The binder covers a largely helical patch on its target, where exposed hydrophobic side chains lie beside a short loop and several charged residues. The target is RelE from Streptosporangiaceae, the mRNA-degrading endonuclease of a RelBE toxin-antitoxin system, and the binder is a 116-residue nanobody. Every structure and binding verdict here comes from computation, with no experiment behind it.

Target sequence: MSEYERAPFELVVGAAARRAISDKLPADIAVGAVEFITSALLENPYRVGKELHEPLTGVHSARLMRDWRILYEIHDEQEPREVHILDIRHRADAYQRR

Starting nanobody: QVQLQESGGGLVQAGGSLRLSCAASGNTSSIVVMGWYRQAPGKEREFVAGIKGGRTNYADSVKGRFTISRDNAKNTVYLQMNSLKPEDTAVYYCAAGDGDEFEVYWGQGTQVTVSS

This is the structural model for those sequences.
């Protein structure tokens, strides 16, 4: 059954991701992150990234430009549906617990 | 809402210099990053230079020739462009990123033309 249009996902940006955008990320990555998390990622969070394996089961990772990863959770079983942005990291560090 | 106004574009000969300005107005208290992008005809928009928390970064093609700076009191960023080349010809856009509302604002652009 094709899904009828549902309300867009709402965005929830966690503290680590806020610190990355406002403090840690290079300027081009910060601008790109804001555009991505408010557009393509919210439009279809399942398409733009992949769910990770244990111990990070439930966490999704999407590429941001060449060397950066956005880590997020999808909360699709509730209303409003939400995407929770957990962190934005360099690919060398992306899957470590912080 | 944030509004960005670029100025300083124009026609200059290769080897010359220009200084671009971008003034931010409106609700600017949560802007965390500002920068410059450019788009040549038939090409995609590309990053040129950015400033965030006093740190700067540059596209490889402009390093050593372009310098970005910011006047925090005026919410204005500048792009000093030296040793200009014909390949720098583009419309230059100012961008500002908001860390609370998670929006990116764009100026209307200013044309820079470098003749050989």
């Amino acid at each position: 059954m094709s899904e009828y249009e549902r309300a867009p996902f709402e965005l929830v940006v966690g503290a680590a991701a806020r610190r990355a955008i406002s403090d840690k990320l290079p300027a081009d990555i910060a601008v790109g992150a804001v555009e991505f998390i408010t557009s393509a990622l919210l439009e279809n969070p399942y398409r733009v990234g992949k769910e990770l394996h244990e111990p990070l089961t439930g966490v999704h990772s999407a590429r941001l430009m060449r060397d950066w990863r956005i880590l997020y959770e999808i909360h699709d079983e509730q209303e409003p549906r939400e995407v929770h942005i957990l962190d934005i990291r360099h690919r060398a560090d992306a899957y470590q617990r912080r | 809402q944030v509004q960005l106004q670029e100025s300083g574009g124009g026609l200059v000969q290769a080897g010359g210099s220009l200084r671009l300005s971008c003034a931010a107005s409106g609700n600017t208290s949560s802007i965390v990053v500002m920068g410059w992008y450019r788009q040549a005809p038939g090409k995609e928009r590309e990053f040129v230079a950015g400033i965030k928390g006093g740190r700067t970064n540059y596209a490889d093609s402009v390093k050593g020739r372009f310098t970005i700076s910011r006047d925090n009191a005026k919410n204005t960023v500048y792009l000093q462009m030296n040793s200009l080349k014909p390949e720098d010809t583009a419309v230059y856009y100012c961008a500002a990123g908001d860390g609370d509302e998670f929006e990116v604002y764009w100026g209307q652009g200013t044309q820079v033309t470098v003749s050989s």

Residues are numbered sequentially along each chain, without an antibody numbering scheme. All mutations are in the binder, and each step is made on, and compared with, the working design, meaning the best one so far.

## Step 1: K52R

K52 in CDR2 hydrogen-bonds to the target backbone at I21, S22, D23 and L25, and lies against S22, L25, A27 and A30. Would K52R disrupt binding?

Prediction: Yes, severely. No reliable bound arrangement emerges. The charge is conserved, so the broader tip of arginine may be the difficulty in this design.

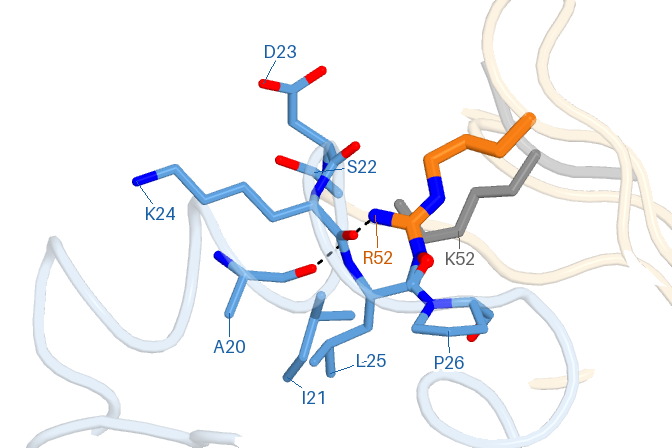
K52R near target I21, S22, D23 and L25, with the old side chain gray, the new one orange and target residues blue. The close-ups each come from a single predicted structure, whose polar contacts are dashed; the text goes by what most predictions agree on, which may be fewer bonds.

## Step 2: G50F+K52I+N57T

In CDR2, G50 grazes target A27, K52 holds the target backbone, and N57 hydrogen-bonds to target D28 and the A27 backbone. Would G50F+K52I+N57T be a gain or a loss for binding?

Prediction: A large loss. The binder cannot be placed with confidence. Added bulk and lost hydrogen bonds are plausible causes, but no single mutation can be blamed.

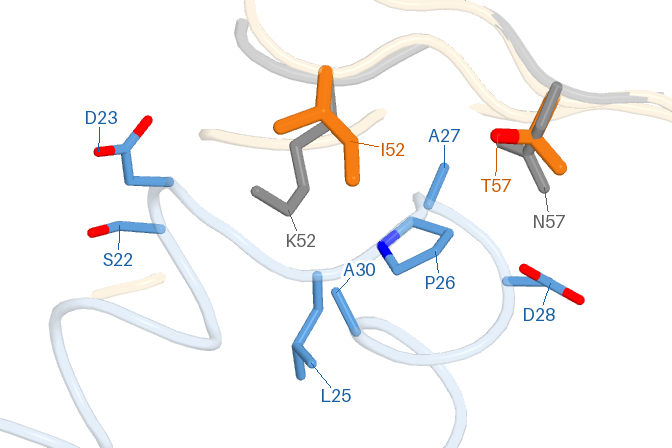
K52I and N57T, laid onto the earlier design's pose, near target S22, A27 and D28.

## Step 3: G99I

G99 in CDR3 only brushes target R18. Is binding stronger or weaker with G99I?

Prediction: Stronger, and G99I joins the working design. I99 rests on target I21 and makes a backbone hydrogen bond to R18, while binder K52 leaves target A27. Covering hydrophobic surface that glycine cannot reach probably helps.

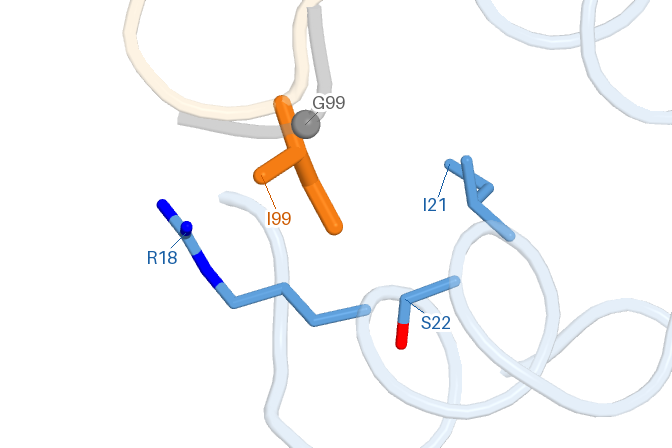
G99I beside target R18, I21 and S22.

## Step 4: I99F

I99 now engages target R18 and I21. After I99F, does the binder hold the target more or less avidly?

Prediction: More avidly, it seems, so F99 is carried forward. The ring spans target I21, A30 and V34, and binder K52 regains target A27. This wider coverage apparently outweighs losing the R18 hydrogen bond and the contacts of binder V33 and Y37 with target V31.

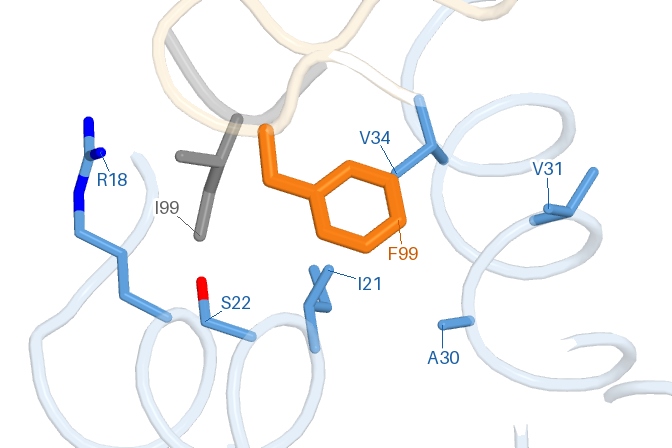
I99F among target R18, I21, A30 and V34.

## Step 5: K52L

K52 now bonds to the target backbone at I21, S22 and L25, and touches S22, A27 and A30. Should I prioritize K52L when choosing binders to make?

Prediction: No, binding falls, and lysine stays. L52 still meets target S22 and A27, but its side chain cannot donate hydrogen bonds, which likely matters in this setting.

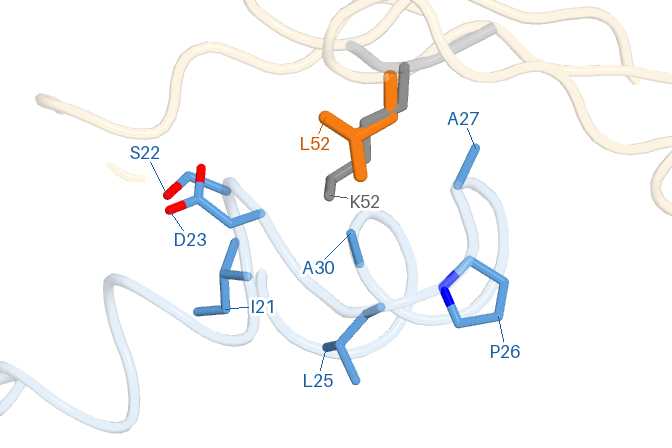
K52L near target I21, S22, L25 and A27.

## Step 6: G50N

G50 in CDR2 makes only glancing contact with target A27. Is G50N something I'd regret ordering?

Prediction: Probably; binding gets much worse. There is no dependable complex to inspect, but this position may lack room for a side chain, which would also fit step 2.

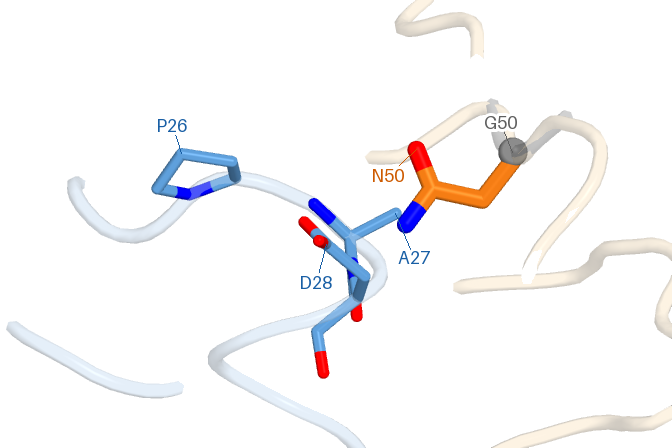
G50N, laid onto the earlier design's pose, beside target P26, A27 and D28.

## Step 7: N57D+F99T+F102L

N57 bonds to target A27 and D28. In CDR3, F99 covers target I21, A30 and V34, and F102 covers target V13, R18 and V34. Would N57D+F99T+F102L disrupt binding?

Prediction: Yes, badly. T99 keeps only target I21, and L102 only target V13. D57 retains the bond to the target's A27 backbone and meets P26, but loses D28. Removing both rings probably strips away too much hydrophobic contact, though the three effects are not separated.

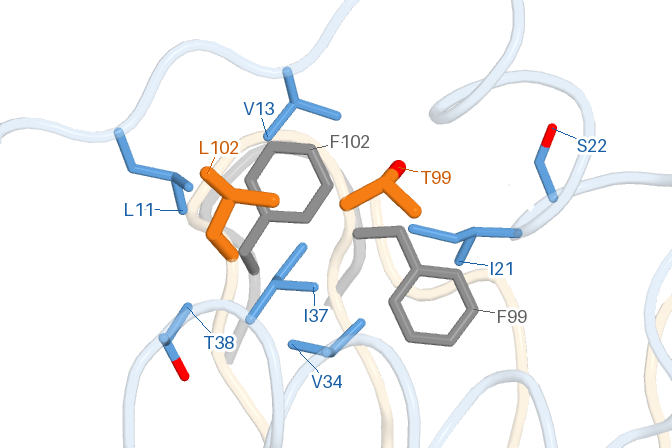
F102L and F99T facing target V13, I21 and V34.

## Step 8: N57D+E103I

N57 hydrogen-bonds to target D28 and the A27 backbone, while E103 in CDR3 hardly reaches target V34. Would N57D+E103I be a gain or a loss?

Prediction: A gain, and both enter the working design. D57 keeps only the bond to target A27, I103 remains peripheral, and binder W106 settles against target E35. These contacts do not clearly explain the gain, and neither mutation can take sole credit.

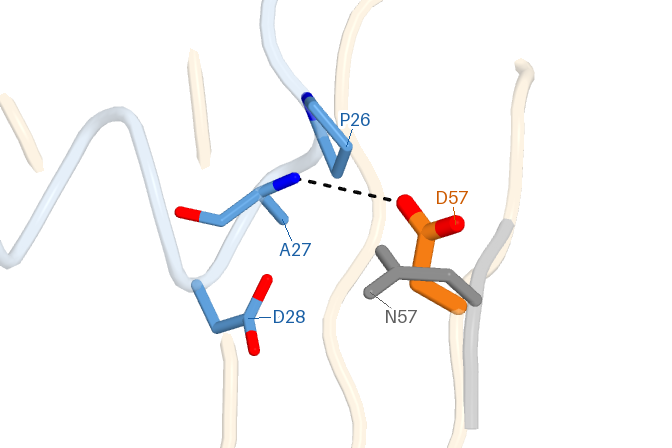
N57D next to target P26, A27 and D28.

## Step 9: G97L

G97 in CDR3 has no consistent contact with the target. Which word suits the G97L variant's binding, stronger or weaker?

Prediction: Neither; it is about equal, and G97 stays. L97 reaches target I21, A30, V31 and V34, but binder F99 gives up A30 and V34. The two side chains seem to compete for one patch.

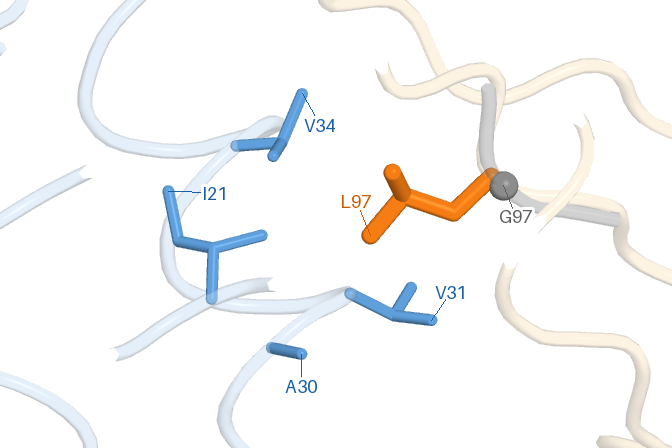
G97L facing target I21, A30, V31 and V34.

## Step 10: V33I+K52R+F99I

V33 in CDR1 touches target A27, K52 bonds to the target backbone at I21, S22 and L25, and F99 covers target I21, A30 and V34. After V33I+K52R+F99I, is binding more or less avid?

Prediction: Far less avid, it seems. I33 shifts to target A30 and V31, R52 bonds to the target backbone at I21, D23 and L25, and I99 makes just a backbone bond to target R18. The lost ring contacts may be inadequately replaced, though any of the three could contribute.

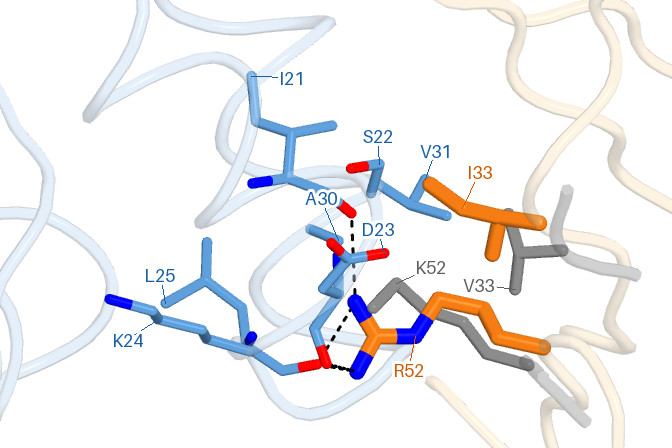
K52R and V33I near target D23, L25, A30 and V31.

## Step 11: F99K

F99 lies across target I21, A30 and V34. Does F99K deserve priority among the binders to make?

Prediction: No, binding falls sharply. The variant finds no convincing placement. A charged amine is probably ill suited to this nonpolar patch, especially with target R18 nearby.

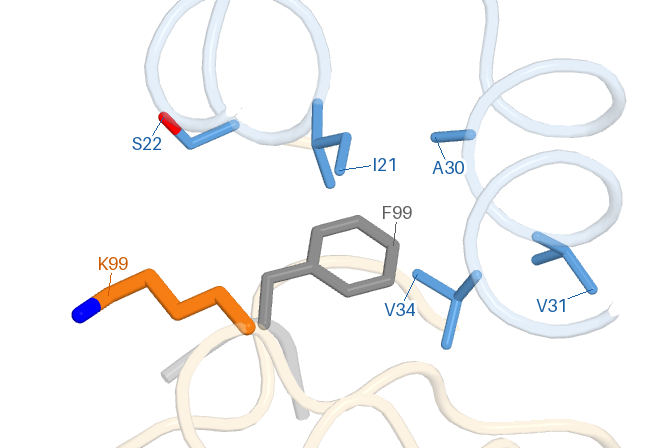
F99K beside target I21, A30 and V34.

## Step 12: K52R

K52 still bonds to the target backbone and touches S22, A27 and A30, but the binder has acquired D57, F99 and I103 since step 1. Would I regret ordering K52R now?

Prediction: Probably; binding gets worse. R52 bonds to the target backbone at I21, D23 and L25, yet leaves A27 and A30. That lost packing may be the cost here.

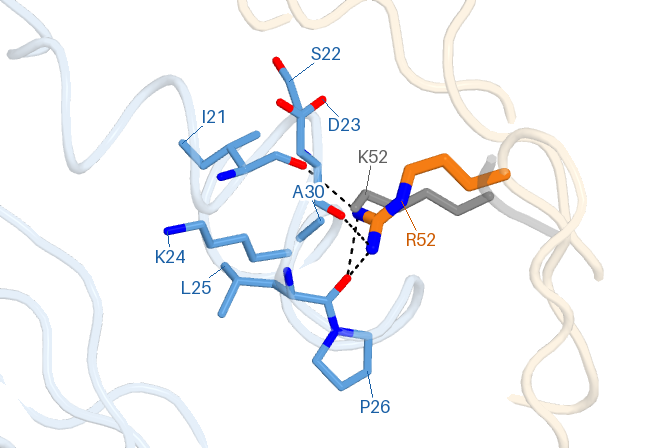
K52R near target I21, D23, L25 and A30.

## Step 13: K52N+I103L

K52 bonds to the backbone of target I21, S22 and L25, whereas I103 just skims target V34. Would K52N+I103L disrupt binding?

Prediction: Yes, binding weakens. N52 keeps only the bond to target S22, and L103 stays marginal, while binder Y37 gains a bond to target D28. Asparagine's shorter reach is the likelier cause, although it is not tested alone.

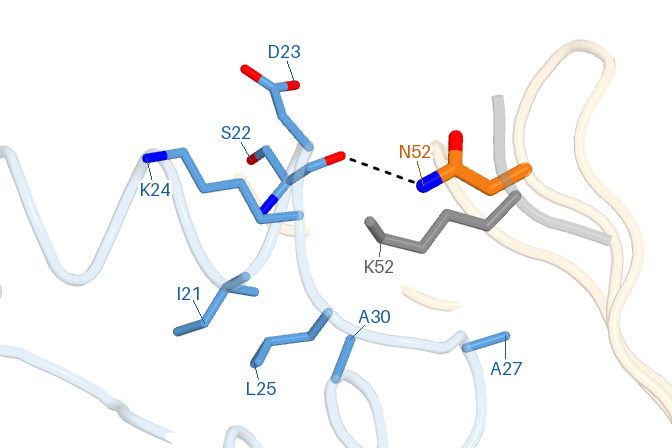
K52N near target I21, S22 and L25.

## Step 14: F99G

The F99 ring sits on target I21, A30 and V34. Would F99G be a gain or a loss for binding?

Prediction: A large loss, with no trustworthy bound structure. Glycine presumably leaves the hydrophobic patch uncovered, in keeping with steps 3 and 4.

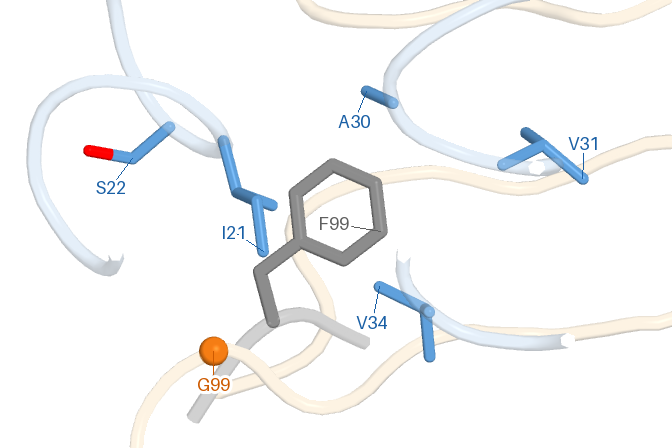
F99G facing target I21, A30 and V34.

## Step 15: F99L

The working design still covers target I21, A30 and V34 with F99. Does F99L make binding stronger or weaker?

Prediction: Weaker. Like isoleucine earlier, L99 touches target I21 and makes a backbone bond to R18, but misses A30 and V34. Binder R45 also loses its salt bridge to target E35. Leucine appears too small to cover the patch unaided.

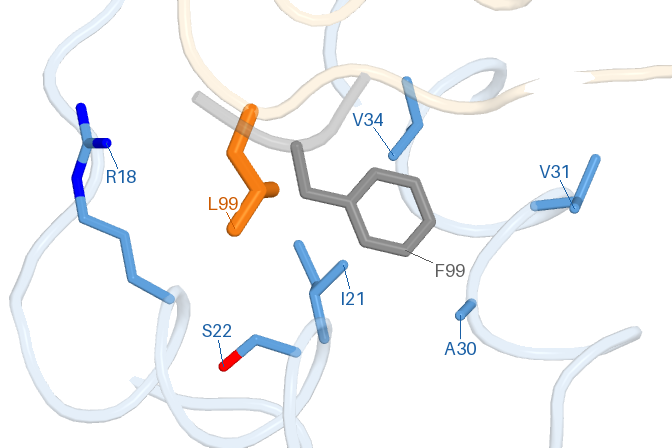
F99L among target R18, I21, A30 and V34.

## Step 16: K52R+G97L+F99I

K52 holds the target backbone at I21, S22 and L25, G97 makes no lasting contact, and F99 covers target I21, A30 and V34. After K52R+G97L+F99I, does the binder bind more or less avidly?

Prediction: More avidly, it seems, and all three join the working design. L97 covers target I21, A30, V31 and V34, while I99 touches target I21 and makes a backbone bond to R18. R52 lies along target D23 and K24 and bonds to the L25 backbone.

Alone, K52R is unfavorable and G97L neutral, so the benefit appears to depend on the combination. Perhaps the smaller I99 complements L97 where F99 competes with it.

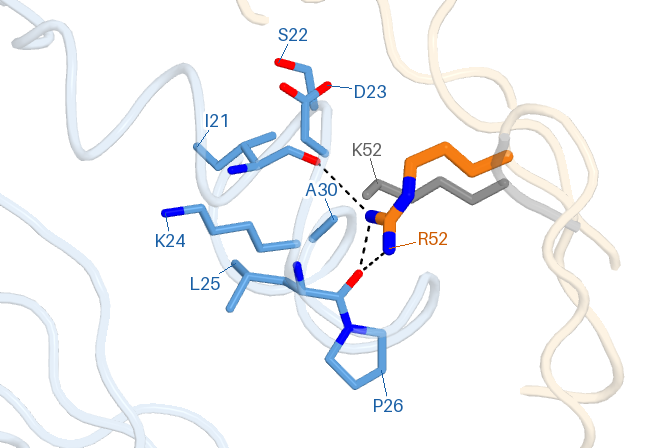
K52R alongside target D23, K24 and L25.

## Step 17: D57H+L97W

D57 meets target P26 and A27 and bonds to the latter's backbone, while L97 covers target I21, A30, V31 and V34. Should I prioritize D57H+L97W?

Prediction: No, binding falls steeply, and the binder's position becomes uncertain. Tryptophan may overfill the patch, or histidine may fit poorly by the target loop; the pair leaves this unresolved.

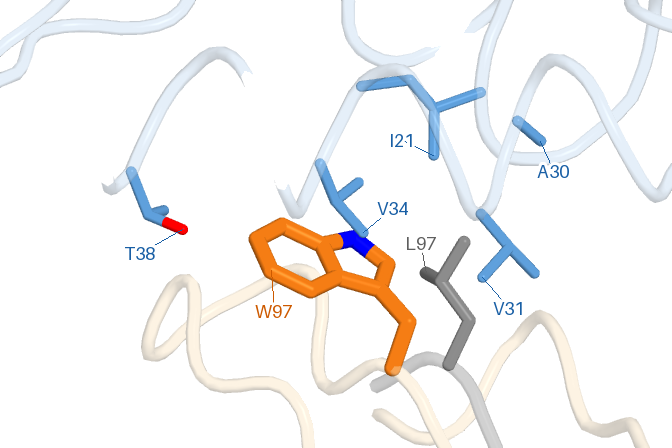
L97W facing target I21, A30, V31 and V34.

## Step 18: R52Y+L97I+D100E

R52 engages target D23, K24 and L25, L97 covers the hydrophobic patch, and D100 in CDR3 scarcely meets target R18. Is R52Y+L97I+D100E something I'd regret ordering?

Prediction: Not really; binding is about unchanged, and the working design stands. I97 preserves leucine's contacts, E100 stays peripheral, and Y52 rests on target L25, P26 and A27. That packing, with a new bond from binder R55 to the target's D23 backbone, may offset the lost arginine contacts.

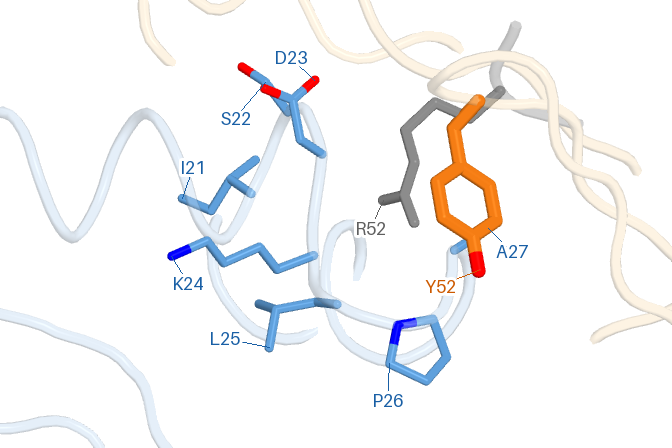
R52Y beside target L25, P26 and A27.

## The resulting design

The best design overall comes from step 16. It carries K52R+N57D+G97L+G99I+E103I relative to the start and is predicted to bind far better, with a confidently modelled interface.

Final nanobody: QVQLQESGGGLVQAGGSLRLSCAASGNTSSIVVMGWYRQAPGKEREFVAGIRGGRTDYADSVKGRFTISRDNAKNTVYLQMNSLKPEDTAVYYCAALDIDEFIVYWGQGTQVTVSS

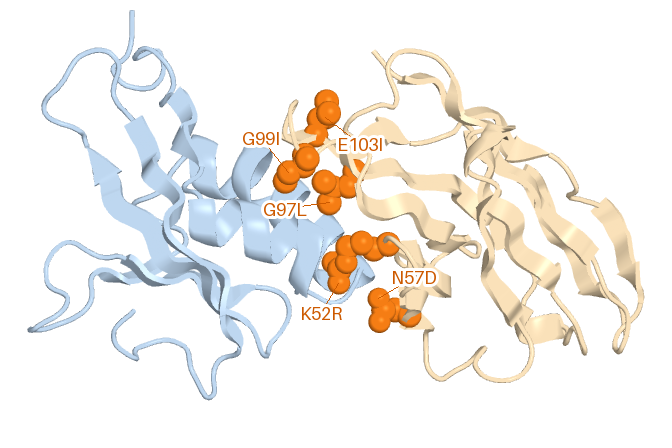
The whole final complex, with the target pale blue, the binder pale orange and side chains that differ from the start as orange spheres.

## What does this target want from a binder?

The predictions favor hydrophobic CDR3 side chains over target I21, A30, V31 and V34. With glycine at binder position 97, phenylalanine is the best residue tried at 99; the best design instead pairs L97 with I99, alongside R52. Binder F102 extends the coverage to target L11, V13, I37 and T38, and binder V104 lies on target V31, V34 and E35. Framework R45 and W106 hold target E35 through a salt bridge and a hydrogen bond, respectively.

In CDR2, the predictions favor polar side chains that reach the target backbone around the loop, with asparagine or aspartate at 57. Lysine does best at 52 until L97 and I99 are present, when arginine serves, and tyrosine is tolerated in a related combination.

They argue against enlarging G50, putting lysine or glycine at 99, shrinking both CDR3 rings together, or combining D57H with L97W. Positions 52, 97 and 99 are best judged together, since a mutation that lowers predicted binding alone can belong to a better combination.